A glutamate on a helix of the target, a GntR family transcriptional regulator from Actinomycetes, placed a negative charge amid the rings of a proline, a tyrosine and a phenylalanine. A nanobody was designed against this mixed surface. All structures and binding effects described here came from model predictions, and experiments might show something different.

Target sequence: MFSESSPIFQQLAAQIANDIVAGTYPEGTAVPSASEYAIFYQMNPATAGKAVNVLVEQGVLFKKRGVGMFVSEGARELLSAQRHAAFRALFVEPLVREAHVLGIETEELARMIAAETESQSQNQDPSQSQTPHRNPTIEKEALS

Starting nanobody: EVQLVESGGGLVQAGGSLRLSCVASGIIVSISSLAWYRQPPGNERDWVATIQPGGTSYADSVKGRFTVSRDNAKNTLYLQMNSLEPEDTATYYCWDQFRKIWGQGTLVTVSS

Folding the sequences together gives this model.
């Protein structure tokens, strides 16, 4: 599940953030506690606590005293903006660098991107039971 | 393998009550983080309630009228719905927060 390449608490924080961006944990809803994450992933409770606290300090999660941990209003927008700002460095630069190494010309790279975009848009009817979020496109089961 | 199966939906008059059940297999309900969502006709799924080992939480629209609970012996999650209103009409789904698994849903129709 978690790799050796970075601290486990950072990887868990990233997974929770991914779930929030994807809408798995909608804004204003409860998320699993640090204890529950520790049990589910069989990790040190202090590590899970540290991951959750990172997100609390960022304003992505907040505690309701005596009730639990919740996704903050605006958390998806905050996380999406951070990812958008980092997108070039994390994904585009490595992509272009590897294309250069392999001798893939810019025009061919653009065609590869377009083809991949087309391929992913042809993924079938989503099982649409994957993401419970406050603003998902609602997946309707077609009966015909 | 994990399955969630909802039941207990039906037609009820405004002001009435219904109890929904979500029977789980492949997980232990007493230690799981589970939720109820509902999807009104033509709308997105809305969060209703969550039950975790540490407690329960509810959407503002259902507080005081809905109660989530579990029966550990039957490995079942319940949603008790009281003082039902027409706007509570929806398909209700049980959902596992960690495994991201939905049940098939059970339809509740509240007539005015």
């Amino acid at each position: 599940m978690f790799s050796e390449s970075s601290p486990i608490f950072q990887q868990l924080a990233a997974q929770i953030a991914n779930d929030i961006v994807a809408g798995t944990y909608p804004e204003g809803t409860a998320v699993p506690s640090a204890s529950e994450y520790a049990i589910f992933y069989q990790m040190n409770p202090a590590t899970a606590g540290k991951a959750v606290n990172v997100l609390v300090e960022q304003g992505v999660l907040f505690k309701k005293r005596g009730v639990g941990m919740f996704v903050s209003e605006g958390a998806r927008e905050l996380l999406s903006a951070q990812r958008h700002a980092a997108f070039r460095a994390l994904f585009v630069e490595p992509l272009v660098r590897e294309a250069h190494v392999l001798g893939i010309e810019t025009e061919e790279l653009a065609r590869m991107i377009a083809a991949e975009t087309e391929s992913q848009s042809q993924n079938q009817d989503p099982s649409q039971s994957q993401t419970p979020h406050r603003n998902p496109t609602i997946e309707k089961e077609a009966l015909s | 393998e994990v399955q969630l199966v909802e039941s207990g939906g039906g037609l009820v008059q405004a002001g009435g009550s219904l109890r929904l059940s979500c029977v789980a297999s492949g997980i232990i309900v007493s230690i799981s983080s589970l939720a109820w969502y509902r999807q009104p006709p033509g709308n997105e799924r809305d969060w209703v309630a969550t039950i975790q080992p540490g407690g329960t939480s509810y959407a503002d629209s259902v507080k005081g009228r809905f109660t989530v609970s579990r029966d550990n012996a039957k490995n079942t999650l319940y949603l008790q719905m009281n003082s039902l209103e027409p706007e509570d009409t929806a398909t209700y789904y049980c959902w596992d927060q960690f495994r991201k698994i939905w049940g098939q849903g059970t339809l509740v129709t509240v007539s005015s």

Residues were numbered sequentially along each chain, not by an antibody convention. The glutamate, E36, initially formed hydrogen bonds with binder S33 in CDR1 and Q52 in CDR2. In CDR3, binder F98 covered target P32, E36, Y37 and F40, while binder K100 formed a salt bridge with target D19.

Trial 1 combined I31D in CDR1, G55D in CDR2 and F98L, and was predicted to improve binding. Leucine kept the contacts of phenylalanine. Two previously unengaged positions now reached the target, the binder's D55 resting on V67 and its D31 grazing E36. No single change could be credited, and all three passed into the current lead.

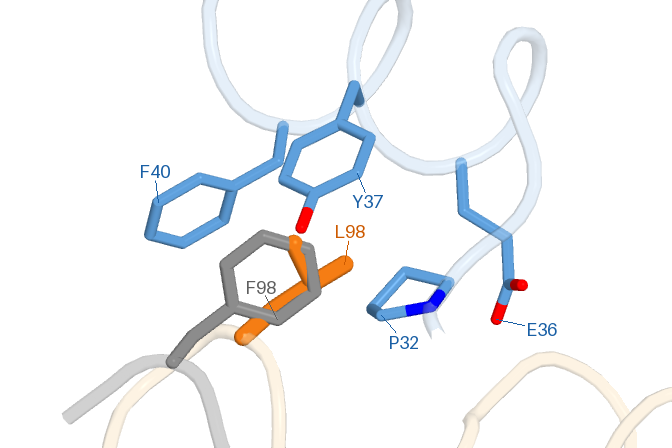
F98L is shown with the old side chain in gray, the new one in orange, and target P32, E36, Y37 and F40 in blue. The close-ups each come from a single predicted structure, whose polar contacts are dashed; the discussion ignores those that don't recur across predictions.

In trial 2, S33I and L98V were expected to reduce affinity greatly. No reliable binding arrangement emerged. Isoleucine may have fitted poorly where serine had bonded to target E36, or valine may have been too short for the patch leucine had covered.

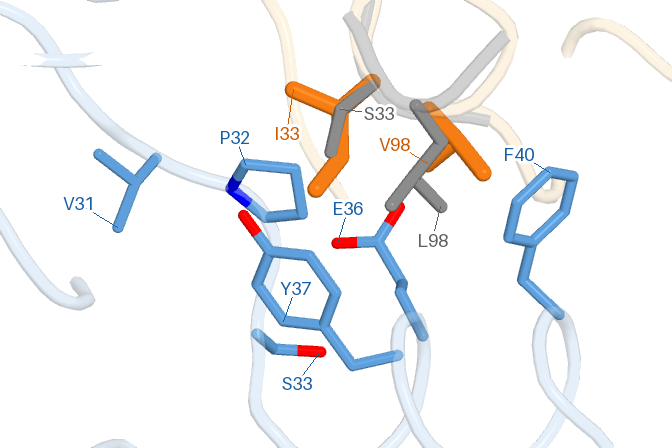
L98V and S33I are superimposed on the earlier pose, near target P32, E36, Y37 and F40.

Trial 3, S33L alone, was strongly disfavored by the calculation. Again the nanobody could not be placed with confidence. This position, against target P32 and the E36 carboxylate, apparently suited a small polar side chain better than a bulky hydrocarbon.

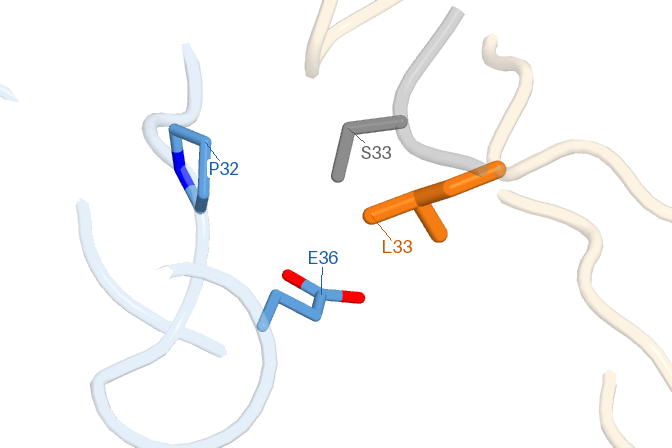
S33L is shown beside target P32 and E36.

With the CDR2 changes P53I and T56V, the nanobody of trial 4 was predicted to bind much more tightly. Like proline, binder I53 lay against target E36, but it added a backbone hydrogen bond, plausibly because it has the amide hydrogen that proline lacks. The nanobody shifted, its S33 giving up a backbone bond to that glutamate and its Q52 settling against it. Binder V56 only brushed target V67. Both changes were carried forward.

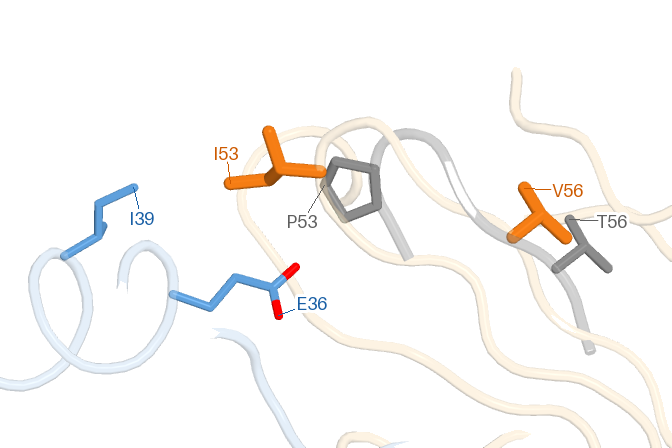
P53I and T56V are shown with target E36 and I39.

Trial 5 introduced R99K and K100L in CDR3, a pair predicted to impair binding. Lysine at 99 preserved the contact with target F40, but uncharged leucine at 100 could not pair with target D19. Binder Q97 also lost its hydrogen bond to the backbone of target A30. These polar losses probably accounted for the decline, and the current lead stood.

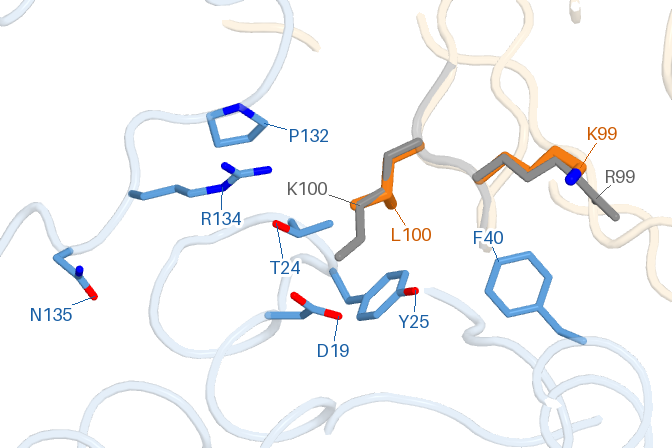
K100L and R99K are shown with target D19, T24, F40 and R134.

The changes of trial 6, S33A, I53S and K100G, were predicted to be highly deleterious. Together they altered two binder residues touching target E36 and removed the partner of target D19. Without a dependable model of the complex, their shares in the damage remained unknown.

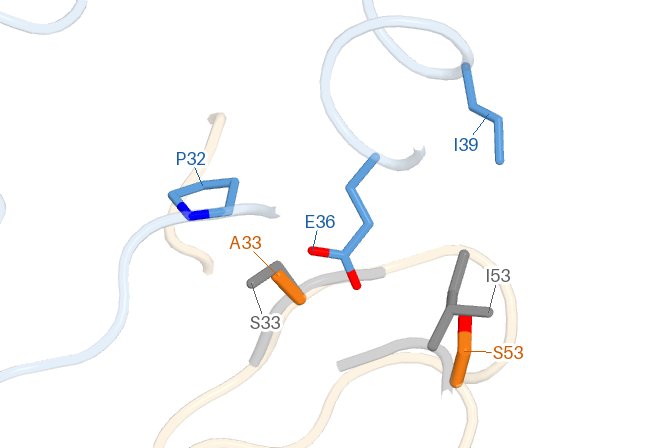
I53S and S33A are overlaid on the earlier pose, beside target P32, E36 and I39.

In trial 7, S32R, D55G and S57N gave a nanobody predicted to bind more weakly. Arginine and asparagine roughly reproduced the serines' contacts with target E36 and F70, respectively, whereas glycine no longer reached target V67. The binder also moved, drawing its I53 away from target E36. Either loss could have mattered.

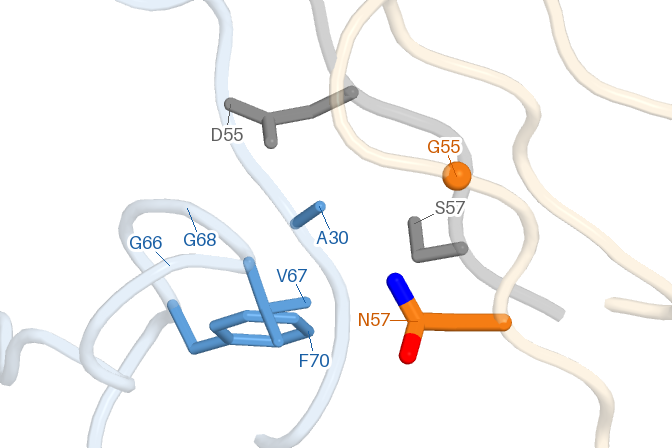
S57N and D55G are shown near target V67, G68 and F70.

Q52L, in trial 8, was expected to reduce affinity sharply. The glutamine amide had formed a hydrogen bond with the backbone of target V31. Leucine still touched target E36 but had no polar group to make that bond, which suggested that contact alone was insufficient here. As the binder shifted, its S33 lost the bond to target E36 and its D55 left target V67.

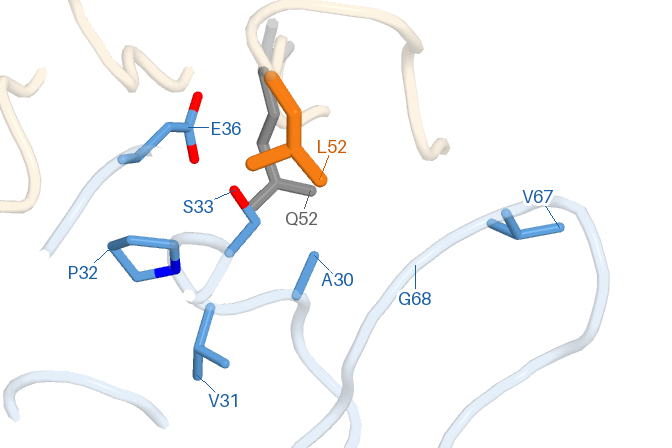
Q52L is shown among target A30, V31, E36 and V67.

The calculation strongly disfavored trial 9, which paired Q52H with L98W. No credible complex was obtained. Histidine may have missed the backbone bond that glutamine made, and tryptophan may have been too large for the patch around target Y37 and F40.

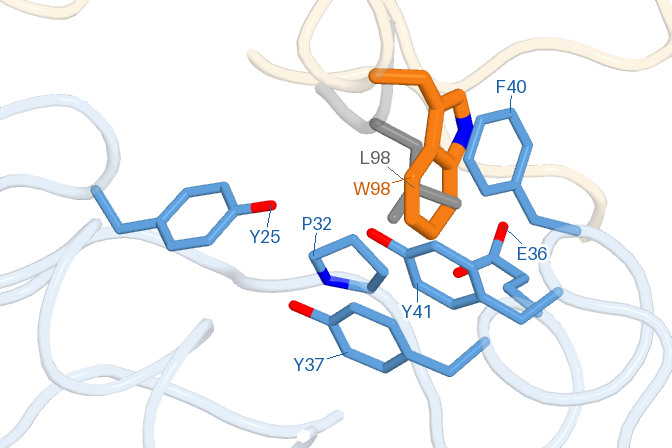
L98W is shown against target P32, E36, Y37 and F40.

Trial 10 made the single change L98I, which was expected to enhance affinity. Isoleucine touched the same target residues as leucine, so the gain may have come from shape, its branch lying closer to the backbone. The binder adjusted, bringing its D31 against target I39. Its S33 lost the hydrogen bond to target E36, which was evidently dispensable in this arrangement. This variant became the current lead.

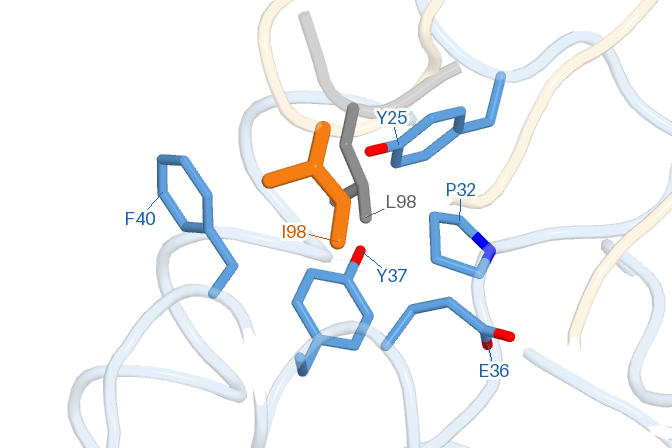
L98I is shown with target P32, E36, Y37 and F40.

For trial 11, the combination of D31N, S57G and R99E was predicted to be deleterious. Asparagine stayed on target I39 and glutamate on target F40, but glycine only skimmed target F70, where serine had rested. New contacts from binder W47 and T50 did not compensate. The lost side chain or the altered charges might have been responsible.

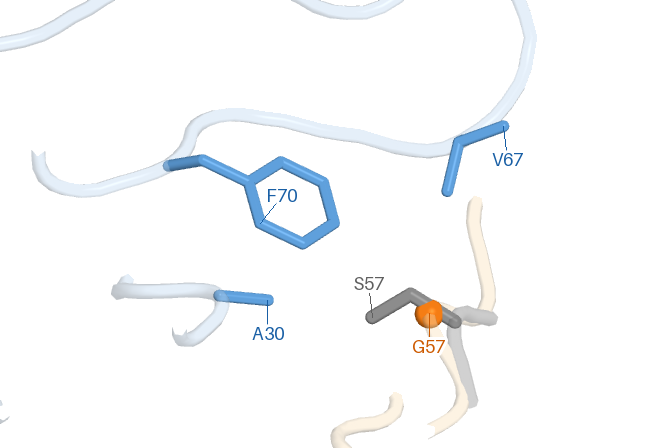
S57G is shown near target A30, V67 and F70.

Trial 12 brought together D31H, S32K and I98Q, and was predicted to impair binding severely. The nanobody found no well-defined position. A polar amide at 98 was probably a poor match for the target's largely hydrophobic patch, although the more positive CDR1 could also have contributed.

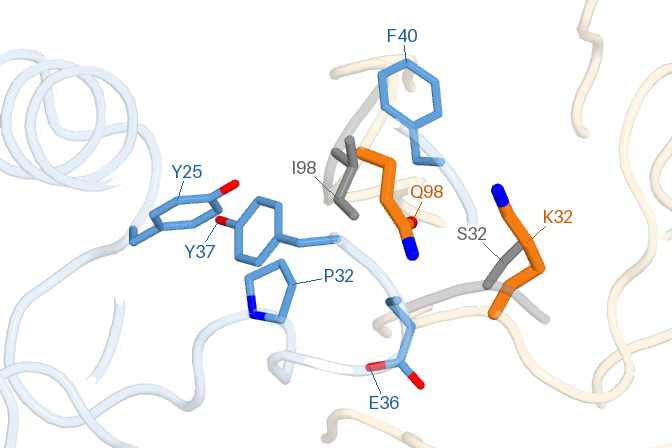
I98Q and S32K are placed on the earlier pose, with target P32, E36, Y37 and F40.

Carrying S32A, I53K and V56Y, the variant in trial 13 was predicted to bind far more weakly. Despite its complementary charge, lysine made no salt bridge with target E36, and it lost isoleucine's close contact and backbone bond. Alanine remained marginal, like the serine before it, and tyrosine found no lasting partner. Hydrogen bonds gained elsewhere by the displaced binder did not offset the losses.

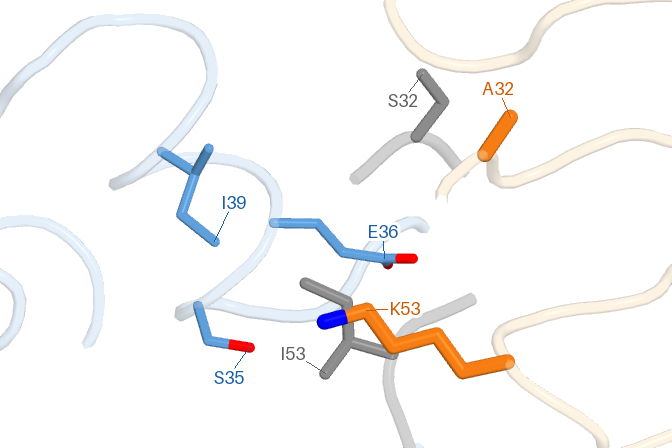
I53K and S32A are shown beside target S35, E36 and I39.

In trial 14, I53T alone was expected to reduce affinity substantially. Threonine made no stable target contact, and binder D31, Q52 and D55 lost contacts as the nanobody moved. Since threonine also has an amide hydrogen, the larger nonpolar side chain of isoleucine had probably held the backbone in place against target E36.

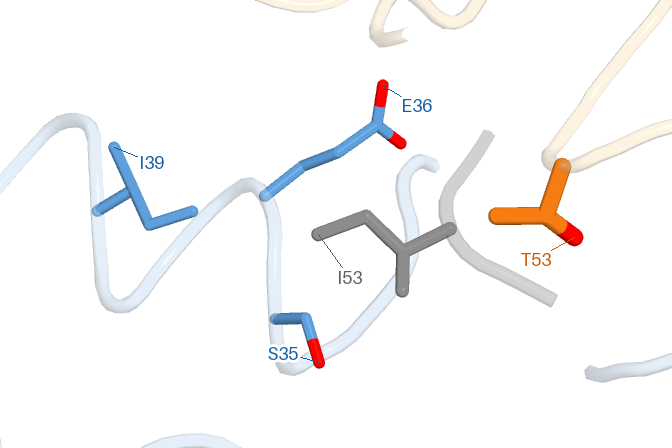
I53T is shown with target S35, E36 and I39.

Trial 15 repeated Q52L, now in the current lead containing I98, and the calculation strongly disfavored it. Leucine settled on target A30 and V67, but the bond to target V31 disappeared, as did the backbone bond from binder I53 to target E36. Glutamine thus appeared to anchor CDR2 in both backgrounds.

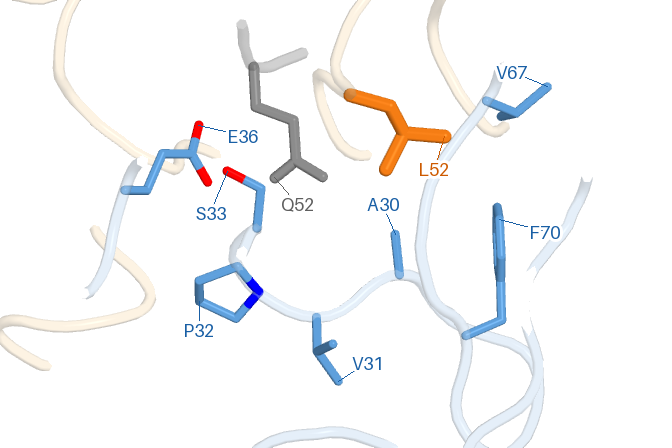
Q52L is shown near target A30, V31, E36 and V67.

The best design was that of trial 10. It differed from the start by I31D, P53I, G55D, T56V and F98I, and was predicted to bind much more tightly, through a confidently modelled interface.

Final nanobody: EVQLVESGGGLVQAGGSLRLSCVASGIIVSDSSLAWYRQPPGNERDWVATIQIGDVSYADSVKGRFTVSRDNAKNTLYLQMNSLEPEDTATYYCWDQIRKIWGQGTLVTVSS

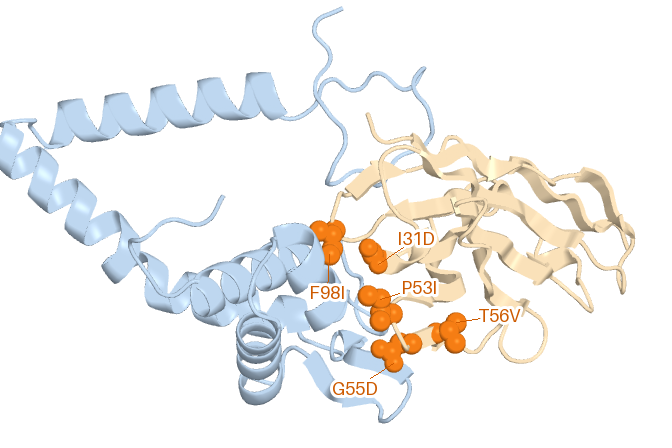
The whole complex is shown with the target in pale blue, the binder in pale orange, and side chains that differ from the start as orange spheres.

The predictions favored a binder that surrounded target E36 with a small polar serine at 33, a glutamine at 52 bonded to the backbone of target V31, and an isoleucine at 53 offering both nonpolar contact and a backbone bond. At binder position 98 they favored a medium-sized hydrophobic residue, isoleucine over leucine, against target P32, Y37 and F40. Grouped changes gave less direct support for binder K100 opposite target D19, binder D55 on target V67 and binder S57 on target F70. The calculation argued against hydrophobic bulk at 33, loss of the amide at 52 and polar or charged residues at 53, and more tentatively against glycine at 55 or 57, an uncharged residue at 100, and a short, very large or polar side chain at 98.